User: The target is the epsilon subunit of the ATP synthase F1 subcomplex from Katanobacteria, and the binder is a nanobody.

Target sequence: MKSNPITDHLEVTVRSRDKNYFTGRALSISSQNAKGPFDILPMHANFITLLTSNVTIKKETGEEQIVKIEKGVLRVMSGKVDVFVESLA

Starting nanobody: QVQLQESGGGLVQAGGSLRLSCAASGRTFSIYYMGWFRQAPGTEREFVAAIKWSSDSTYYADSVKGRFTISIDKAKNTVYLQMNSLKPEDTAVYYCAATESGRIGNSPKYWGQGTQVTVSS

Predicted starting complex, target first:
């Protein structure tokens, strides 16, 4: 079974003003805002939200990486996911 | 296409516990998130807890973390909310909700009828 290569992954950057916590491809991003949990999958519509929980990155290998944050902003634009982390406590 | 039925609400003293159940029926294979919202009189309905059907990952509102636990019995298509250390401010109608999409908070597609939880001091 083949999937569409353009739609198979997200390009993800998770960073603060001073540090990069993750840059690379992912199958999905999971997190939470004030209204509840959400997943970002390939082909996701444009979306901007405040984050209230950690960001879980599902890598192309299937392995998950958790970036621990308290607050941040997530932006999805045309398959690119940018997470802007407020500085850690 | 999915029907949700809550049970387990009632009256309890502050500090007490209740366990809510939500049974899903119909085309349950399409459920992505399932969870609980609550609404007190004169307020907007607010998110309480959710579980992702595929991975059992759990999510909680800050106001209930450490006191409430959501769990799932996939064989019964049933989600539970164990509510411990209840406070008067937990008094609300609790609604079960389900989505077919990766977001529960914006527009859950399916809702139960609600079950009243009343916490007296």
């Amino acid at each position: 079974m083949k999937s569409n290569p353009i739609t198979d992954h997200l390009e993800v950057t998770v960073r603060s003003r001073d540090k990069n916590y993750f840059t690379g491809r992912a199958l999905s991003i999971s997190s939470q805002n004030a209204k509840g949990p959400f997943d970002i999958l390939p082909m996701h519509a444009n979306f901007i939200t405040l984050l209230t929980s950690n960001v879980t990155i599902k890598k192309e290998t299937g392995e998950e990486q958790i970036v621990k944050i308290e607050k941040g902003v997530l932006r999805v634009m045309s398959g690119k996911v940018d997470v802007f982390v407020e500085s850690l406590a | 296409q999915v029907q949700l039925q809550e049970s387990g609400g009632g009256l309890v003293q502050a500090g007490g516990s209740l366990r809510l159940s939500c049974a899903a029926s119909g085309r349950t294979f399409s459920i992505y998130y399932m969870g609980w919202f609550r609404q007190a009189p004169g307020t907007e309905r607010e998110f309480v807890a959710a579980i992702k059907w595929s991975s059992d990952s759990t999510y909680y509102a800050d106001s209930v973390k450490g006191r409430f636990t959501i769990s799932i019995d996939k064989a019964k298509n049933t989600v539970y909310l164990q509510m411990n250390s209840l406070k008067p401010e937990d008094t609300a109608v609790y609604y079960c909700a389900a989505t077919e999409s990766g977001r529960i908070g914006n527009s859950p597609k399916y809702w139960g009828q609600g079950t009243q939880v009343t916490v007296s001091s």

Where is the site?

Reply: It spans target Ser30 to Leu41, mostly strand, plus target His44, Phe47 and Thr52. Numbering is sequential along each chain, not by an antibody scheme. All structures and binding changes here are computed predictions, not measurements. The starting nanobody has no reliable pose.

User: Might the first trial, p.Gly102Pro in CDR3, be expected to bind more poorly?

Reply: No; it is predicted to bind better, and the substitution is carried forward. The nanobody now has a defined pose, with its Pro102 making a backbone-to-backbone hydrogen bond to target Asp39 and resting against target Leu41. Proline may help by stiffening the loop.

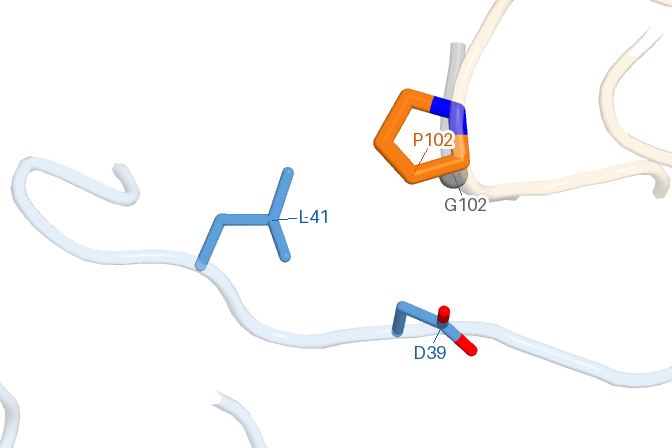
p.Gly102Pro, with the old residue gray, the new one orange, and target Asp39 and Leu41 blue. Each close-up shows one of several predicted models, with close polar atoms joined by dashes; the text follows the consensus of the predictions, so the two can differ.

User: Is p.Lys52Gly/p.Pro102Phe stronger or weaker than the best design so far?

Reply: Far weaker, by prediction, with no dependable pose. Lys52 in CDR2 had a hydrogen bond to target Ser30 and a salt bridge with target Asp39, which glycine has no side chain to make. The proline goes too, so the blame cannot be divided.

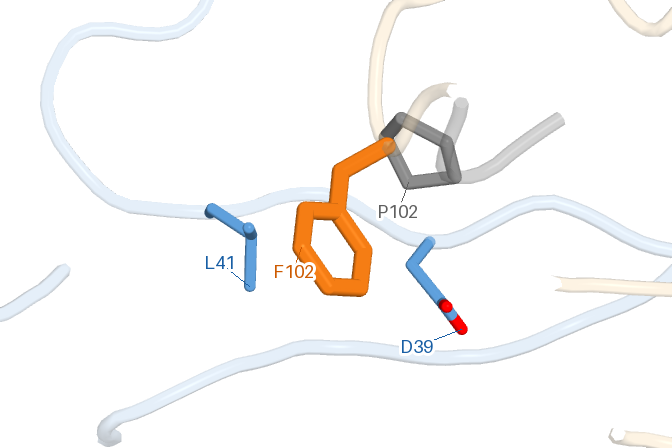
p.Pro102Phe beside target Asp39 and Leu41.

User: With p.Gly105Glu in CDR3, does the binder become less sticky?

Reply: Yes, less sticky in the model. Binder Gly105 only grazes target Lys35, whereas glutamate hydrogen-bonds to target Asn33 and lies against target Lys35 and Phe47. Binder Pro102 loses touch with target Leu41, but the contacts do not clearly explain the decline.

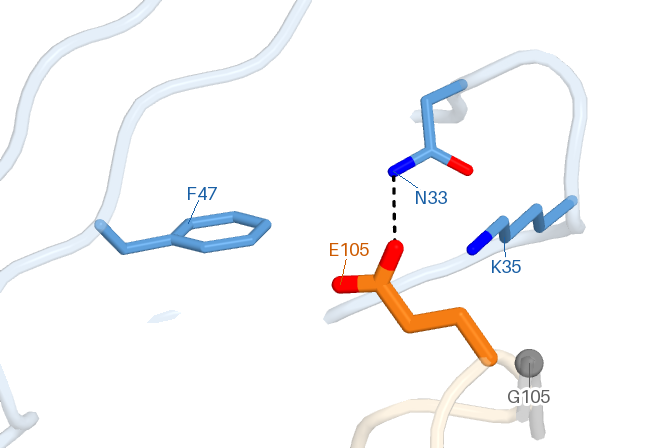
p.Gly105Glu with target Asn33, Lys35 and Phe47.

User: True or false: p.Tyr59Ile in CDR2 would outperform the best design so far.

Reply: False; it is predicted to do far worse. Binder Tyr59 lies against target Gln32 and Pro37, and with isoleucine the pose becomes uncertain. A branched aliphatic chain probably cannot replace the ring's broad face.

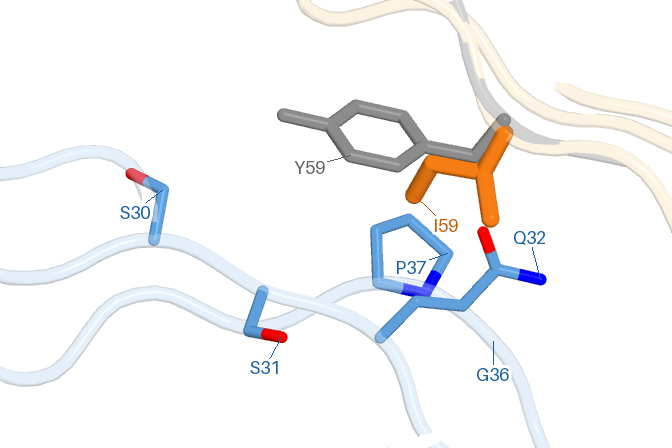
p.Tyr59Ile laid onto the earlier design's pose, near target Gln32 and Pro37.

User: I'm tempted to drop p.Tyr33Leu/p.Pro102Lys. Would I miss a better binder?

Reply: No; predicted binding falls sharply, and no convincing pose remains. Tyr33 in CDR1 covers target Pro37 and Phe38 and hydrogen-bonds to target Asp39. Leucine lacks its ring and hydroxyl, while lysine lacks proline's rigidity; either loss could matter.

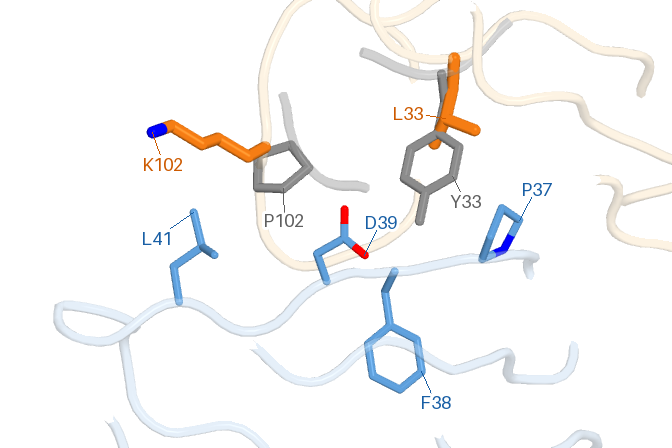
p.Tyr33Leu/p.Pro102Lys with target Pro37, Phe38, Asp39 and Leu41.

User: Would p.Tyr59Leu bind more weakly or more strongly?

Reply: Much more weakly, the model suggests. The pose that sets binder Tyr59 against target Gln32 and Pro37 is no longer secure. As with isoleucine, hydrophobicity alone seems insufficient.

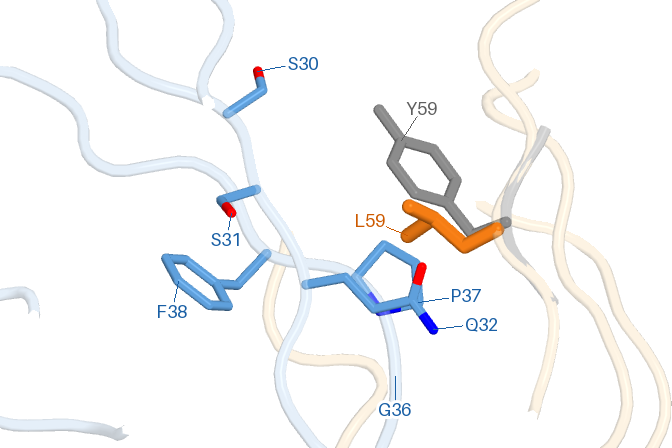
p.Tyr59Leu laid onto the earlier design's pose, near target Gln32, Pro37 and Phe38.

User: Might p.Lys52Leu/p.Gly105Glu bind more poorly?

Reply: Yes, far poorer binding is expected, without a settled pose. Leucine cannot reproduce binder Lys52's polar bonds to target Ser30 and Asp39. Since the glutamate alone costs less, losing the lysine probably adds to the damage.

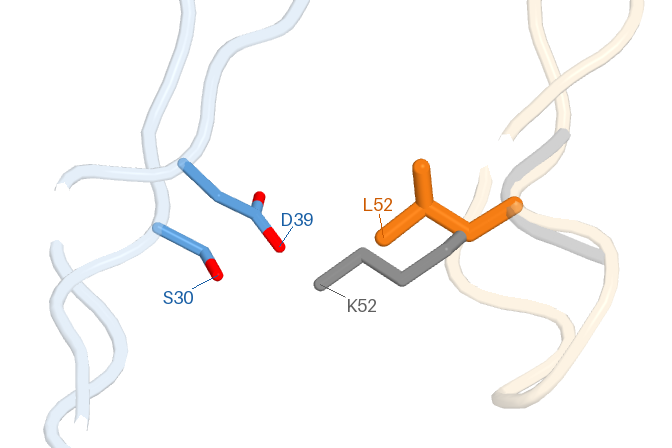
p.Lys52Leu laid onto the earlier design's pose, beside target Ser30 and Asp39.

User: Is p.Tyr32Arg, in CDR1, a stronger or weaker binder?

Reply: Weaker, as modelled. Binder Tyr32 leans on target Asp39 and hydrogen-bonds to it. Arginine makes a salt bridge instead, but binder Tyr33 loses target Phe38 and binder Pro102 loses target Leu41. Matching the charge apparently does not make up for tyrosine's fit.

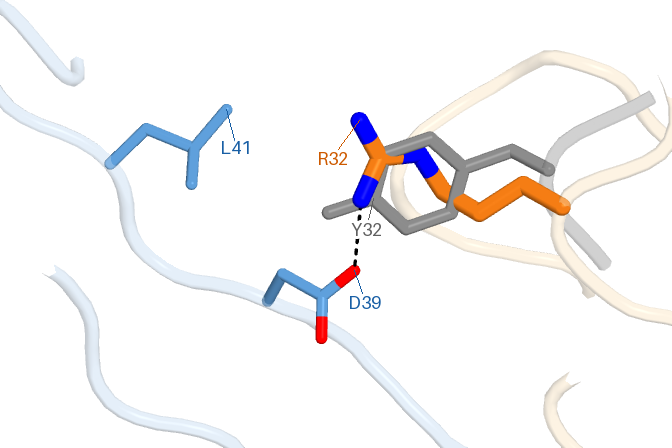
p.Tyr32Arg with target Asp39 and Leu41.

User: Does p.Tyr32Phe/p.Tyr59Phe make the binder less sticky?

Reply: Yes, that is the prediction. Binder Phe32 still meets target Asp39, and binder Phe59 still meets target Gln32 and Pro37, but position 32's hydrogen bond is gone. That is a plausible cause, though neither substitution is tried alone.

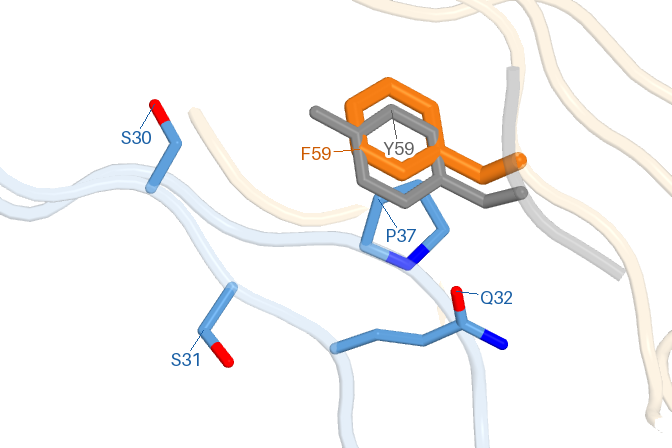
p.Tyr59Phe with target Ser30, Ser31, Gln32 and Pro37.

User: True or false: p.Tyr33Phe/p.Arg103Ile would beat the best design so far.

Reply: False; they are predicted to roughly tie, so the pair is not kept. Binder Phe33 retains target Pro37 and Phe38 but loses the hydrogen bond to target Asp39. In CDR3, Arg103 contacts target Phe38 and Phe47, whereas isoleucine contacts target Phe38 and His44. Both substitutions may be neutral, or they may cancel.

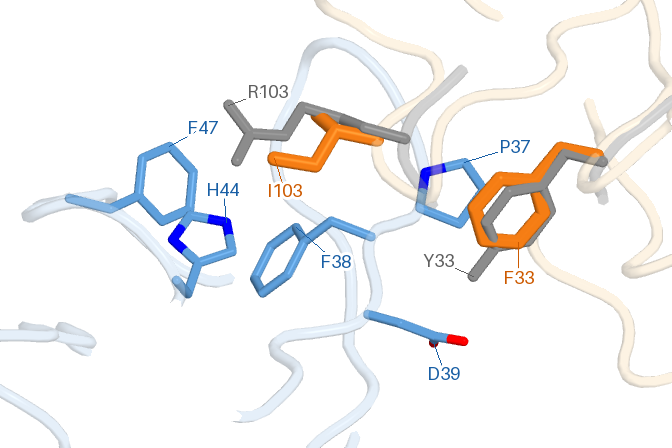
p.Tyr33Phe/p.Arg103Ile with target Pro37, Phe38, Asp39, His44 and Phe47.

User: Would dropping p.Pro102Val mean missing a better binder?

Reply: No; computed binding declines. The pose becomes doubtful, and with it the contacts to target Asp39 and Leu41. Valine is nonpolar and similar in size, which suggests that proline's backbone constraint is what counts.

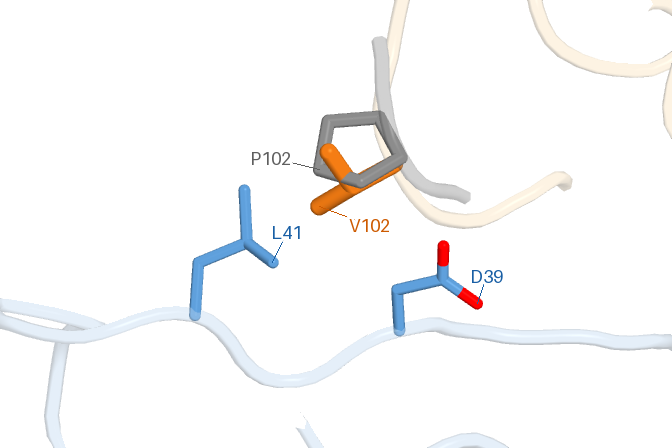
p.Pro102Val beside target Asp39 and Leu41.

User: Would p.Ala50Thr in CDR2 weaken binding or strengthen it?

Reply: It is expected to weaken it greatly. Binder Ala50 sits against target Pro37, and threonine leaves no trustworthy pose. There may be no room for a larger, more polar side chain.

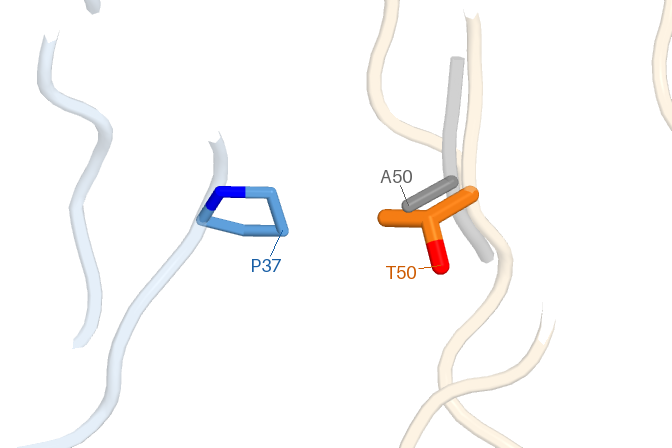
p.Ala50Thr beside target Pro37.

User: Might p.Arg103His bind more poorly?

Reply: No; it is predicted to bind far better, and joins Pro102 in the best design so far. Histidine keeps the contacts with target Phe38 and Phe47 and adds a hydrogen bond to target His44, although binder Pro102 loses target Leu41. A compact, polar ring seems to suit this aromatic patch.

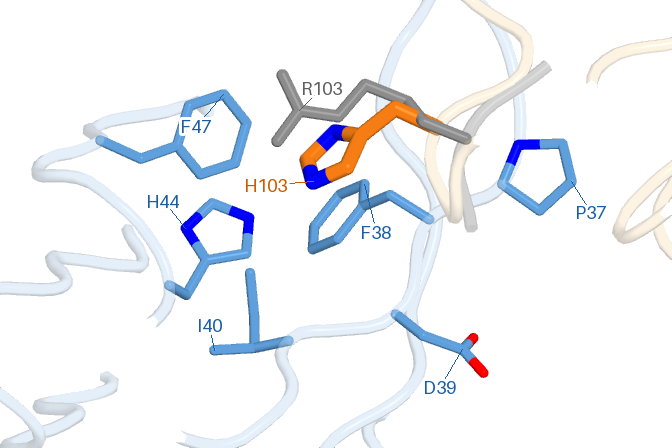
p.Arg103His among target residues including Phe38, His44 and Phe47.

User: Is p.Tyr59Leu/p.Ile104Met stronger or weaker than that design?

Reply: Far weaker in the prediction, with no clear placement. Ile104 in CDR3 had touched target Gly36 and Pro37, sharing a backbone hydrogen bond with the latter. Leucine at binder position 59 was already damaging alone, so methionine's effect is unknown.

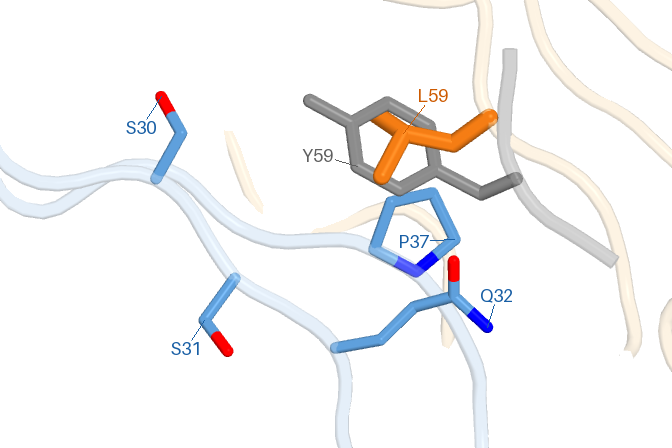
p.Tyr59Leu with target Ser30, Ser31, Gln32 and Pro37.

User: With binder His103 in place, does p.Gly105Glu reduce stickiness?

Reply: Yes, modelled binding again drops. Glycine's faint contacts with target Lys35 and Pro37 give way to a hydrogen bond with target Asn33 and packing against target Lys35. These added contacts leave the decline unexplained.

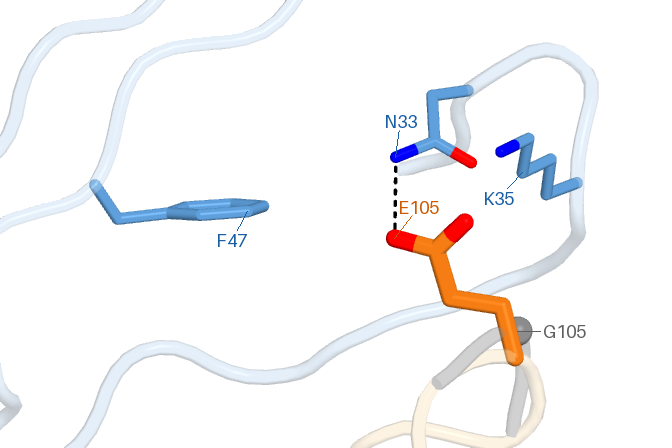
p.Gly105Glu near target Asn33, Lys35 and Phe47.

User: True or false: p.Ile104Phe/p.Gly105Glu would outperform the best design so far.

Reply: True, according to the prediction, and both are carried forward. Binder Phe104 keeps the packing and backbone hydrogen bond with target Pro37 but gives up target Gly36. Binder Glu105 now nestles against target Asn33, Lys35, Gly36 and Phe38, adding its own backbone hydrogen bond to target Pro37. Phenylalanine may let the glutamate sit differently, but it is never tried alone, so the credit belongs to the pair.

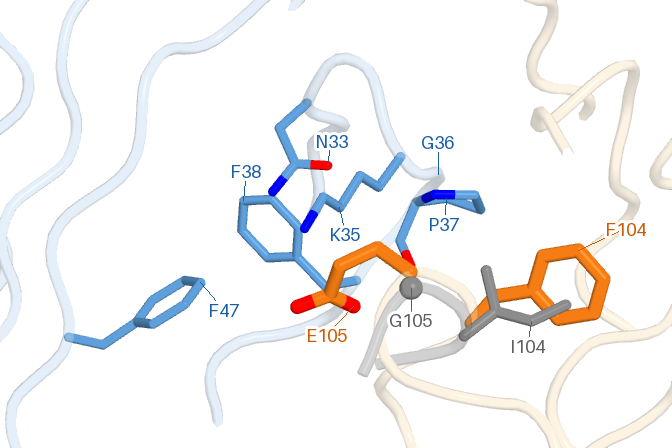
p.Ile104Phe/p.Gly105Glu with target Asn33, Lys35, Gly36, Pro37, Phe38 and Phe47.

User: If I drop p.Tyr32Phe/p.Pro102Leu, do I miss a better binder?

Reply: No; binding is expected to decline. Binder Leu102 preserves proline's current contacts with target Asp39 and Leu41, including the backbone hydrogen bond. Binder Phe32 touches target Asp39 but cannot hydrogen-bond as tyrosine does. The missing hydroxyl, a looser loop, or both could be responsible.

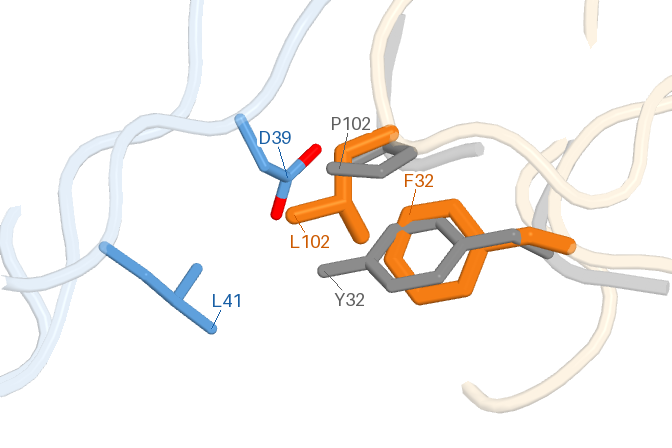
p.Tyr32Phe/p.Pro102Leu with target Asp39 and Leu41.

User: Would p.His103Ser/p.Phe104Thr bind more weakly or more strongly?

Reply: Far more weakly, by prediction. Both small residues merely brush target Phe38, giving up their predecessors' contacts with target Pro37, His44 and Phe47. Binder Glu105 also loses target Asn33, Lys35 and Gly36, suggesting that bulk here supports the neighbouring part of the loop.

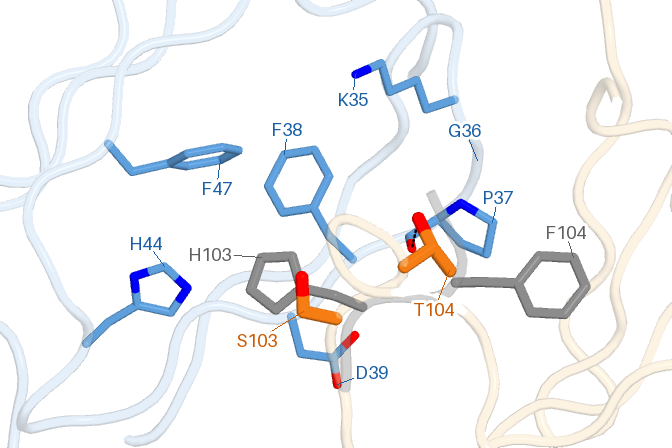
p.His103Ser/p.Phe104Thr with target Lys35 through Asp39, His44 and Phe47.

User: Which design is best overall?

Reply: The one carrying p.Gly102Pro/p.Arg103His/p.Ile104Phe/p.Gly105Glu. It is predicted to bind far better than the start, with a confidently modelled interface.

Final sequence: QVQLQESGGGLVQAGGSLRLSCAASGRTFSIYYMGWFRQAPGTEREFVAAIKWSSDSTYYADSVKGRFTISIDKAKNTVYLQMNSLKPEDTAVYYCAATESPHFENSPKYWGQGTQVTVSS

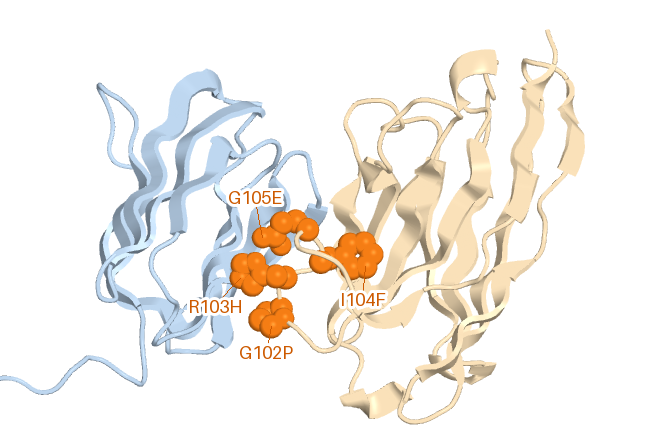
The whole final complex, with the target pale blue, the binder pale orange and side chains that differ from the start as orange spheres.

User: What does this target want from a binder?

Reply: The predictions favor a binder that surrounds target Pro37, Phe38 and Asp39, with CDR3 hydrogen-bonding to that strand's backbone. In CDR3, they prefer rigid Pro102, the polar ring of His103 against target Phe38, His44 and Phe47, and bulky Phe104 together with Glu105.

Around target Asp39, they favor binder Lys52's positive charge and binder Tyr32's hydroxyl-bearing ring. Around target Pro37, they favor small Ala50 and aromatic Tyr33 and Tyr59 on the binder, though Tyr33's hydroxyl may be dispensable. The framework also takes part, through positions never varied: binder Phe47 covers target Lys35 to Pro37, and binder Tyr60's backbone hydrogen-bonds to target Gln32.

On the binder, the predictions argue against aliphatic replacements for Tyr59, threonine at 50, arginine at 32, removing Lys52 or Pro102, shrinking 103 and 104 together, and adding Glu105 without Phe104.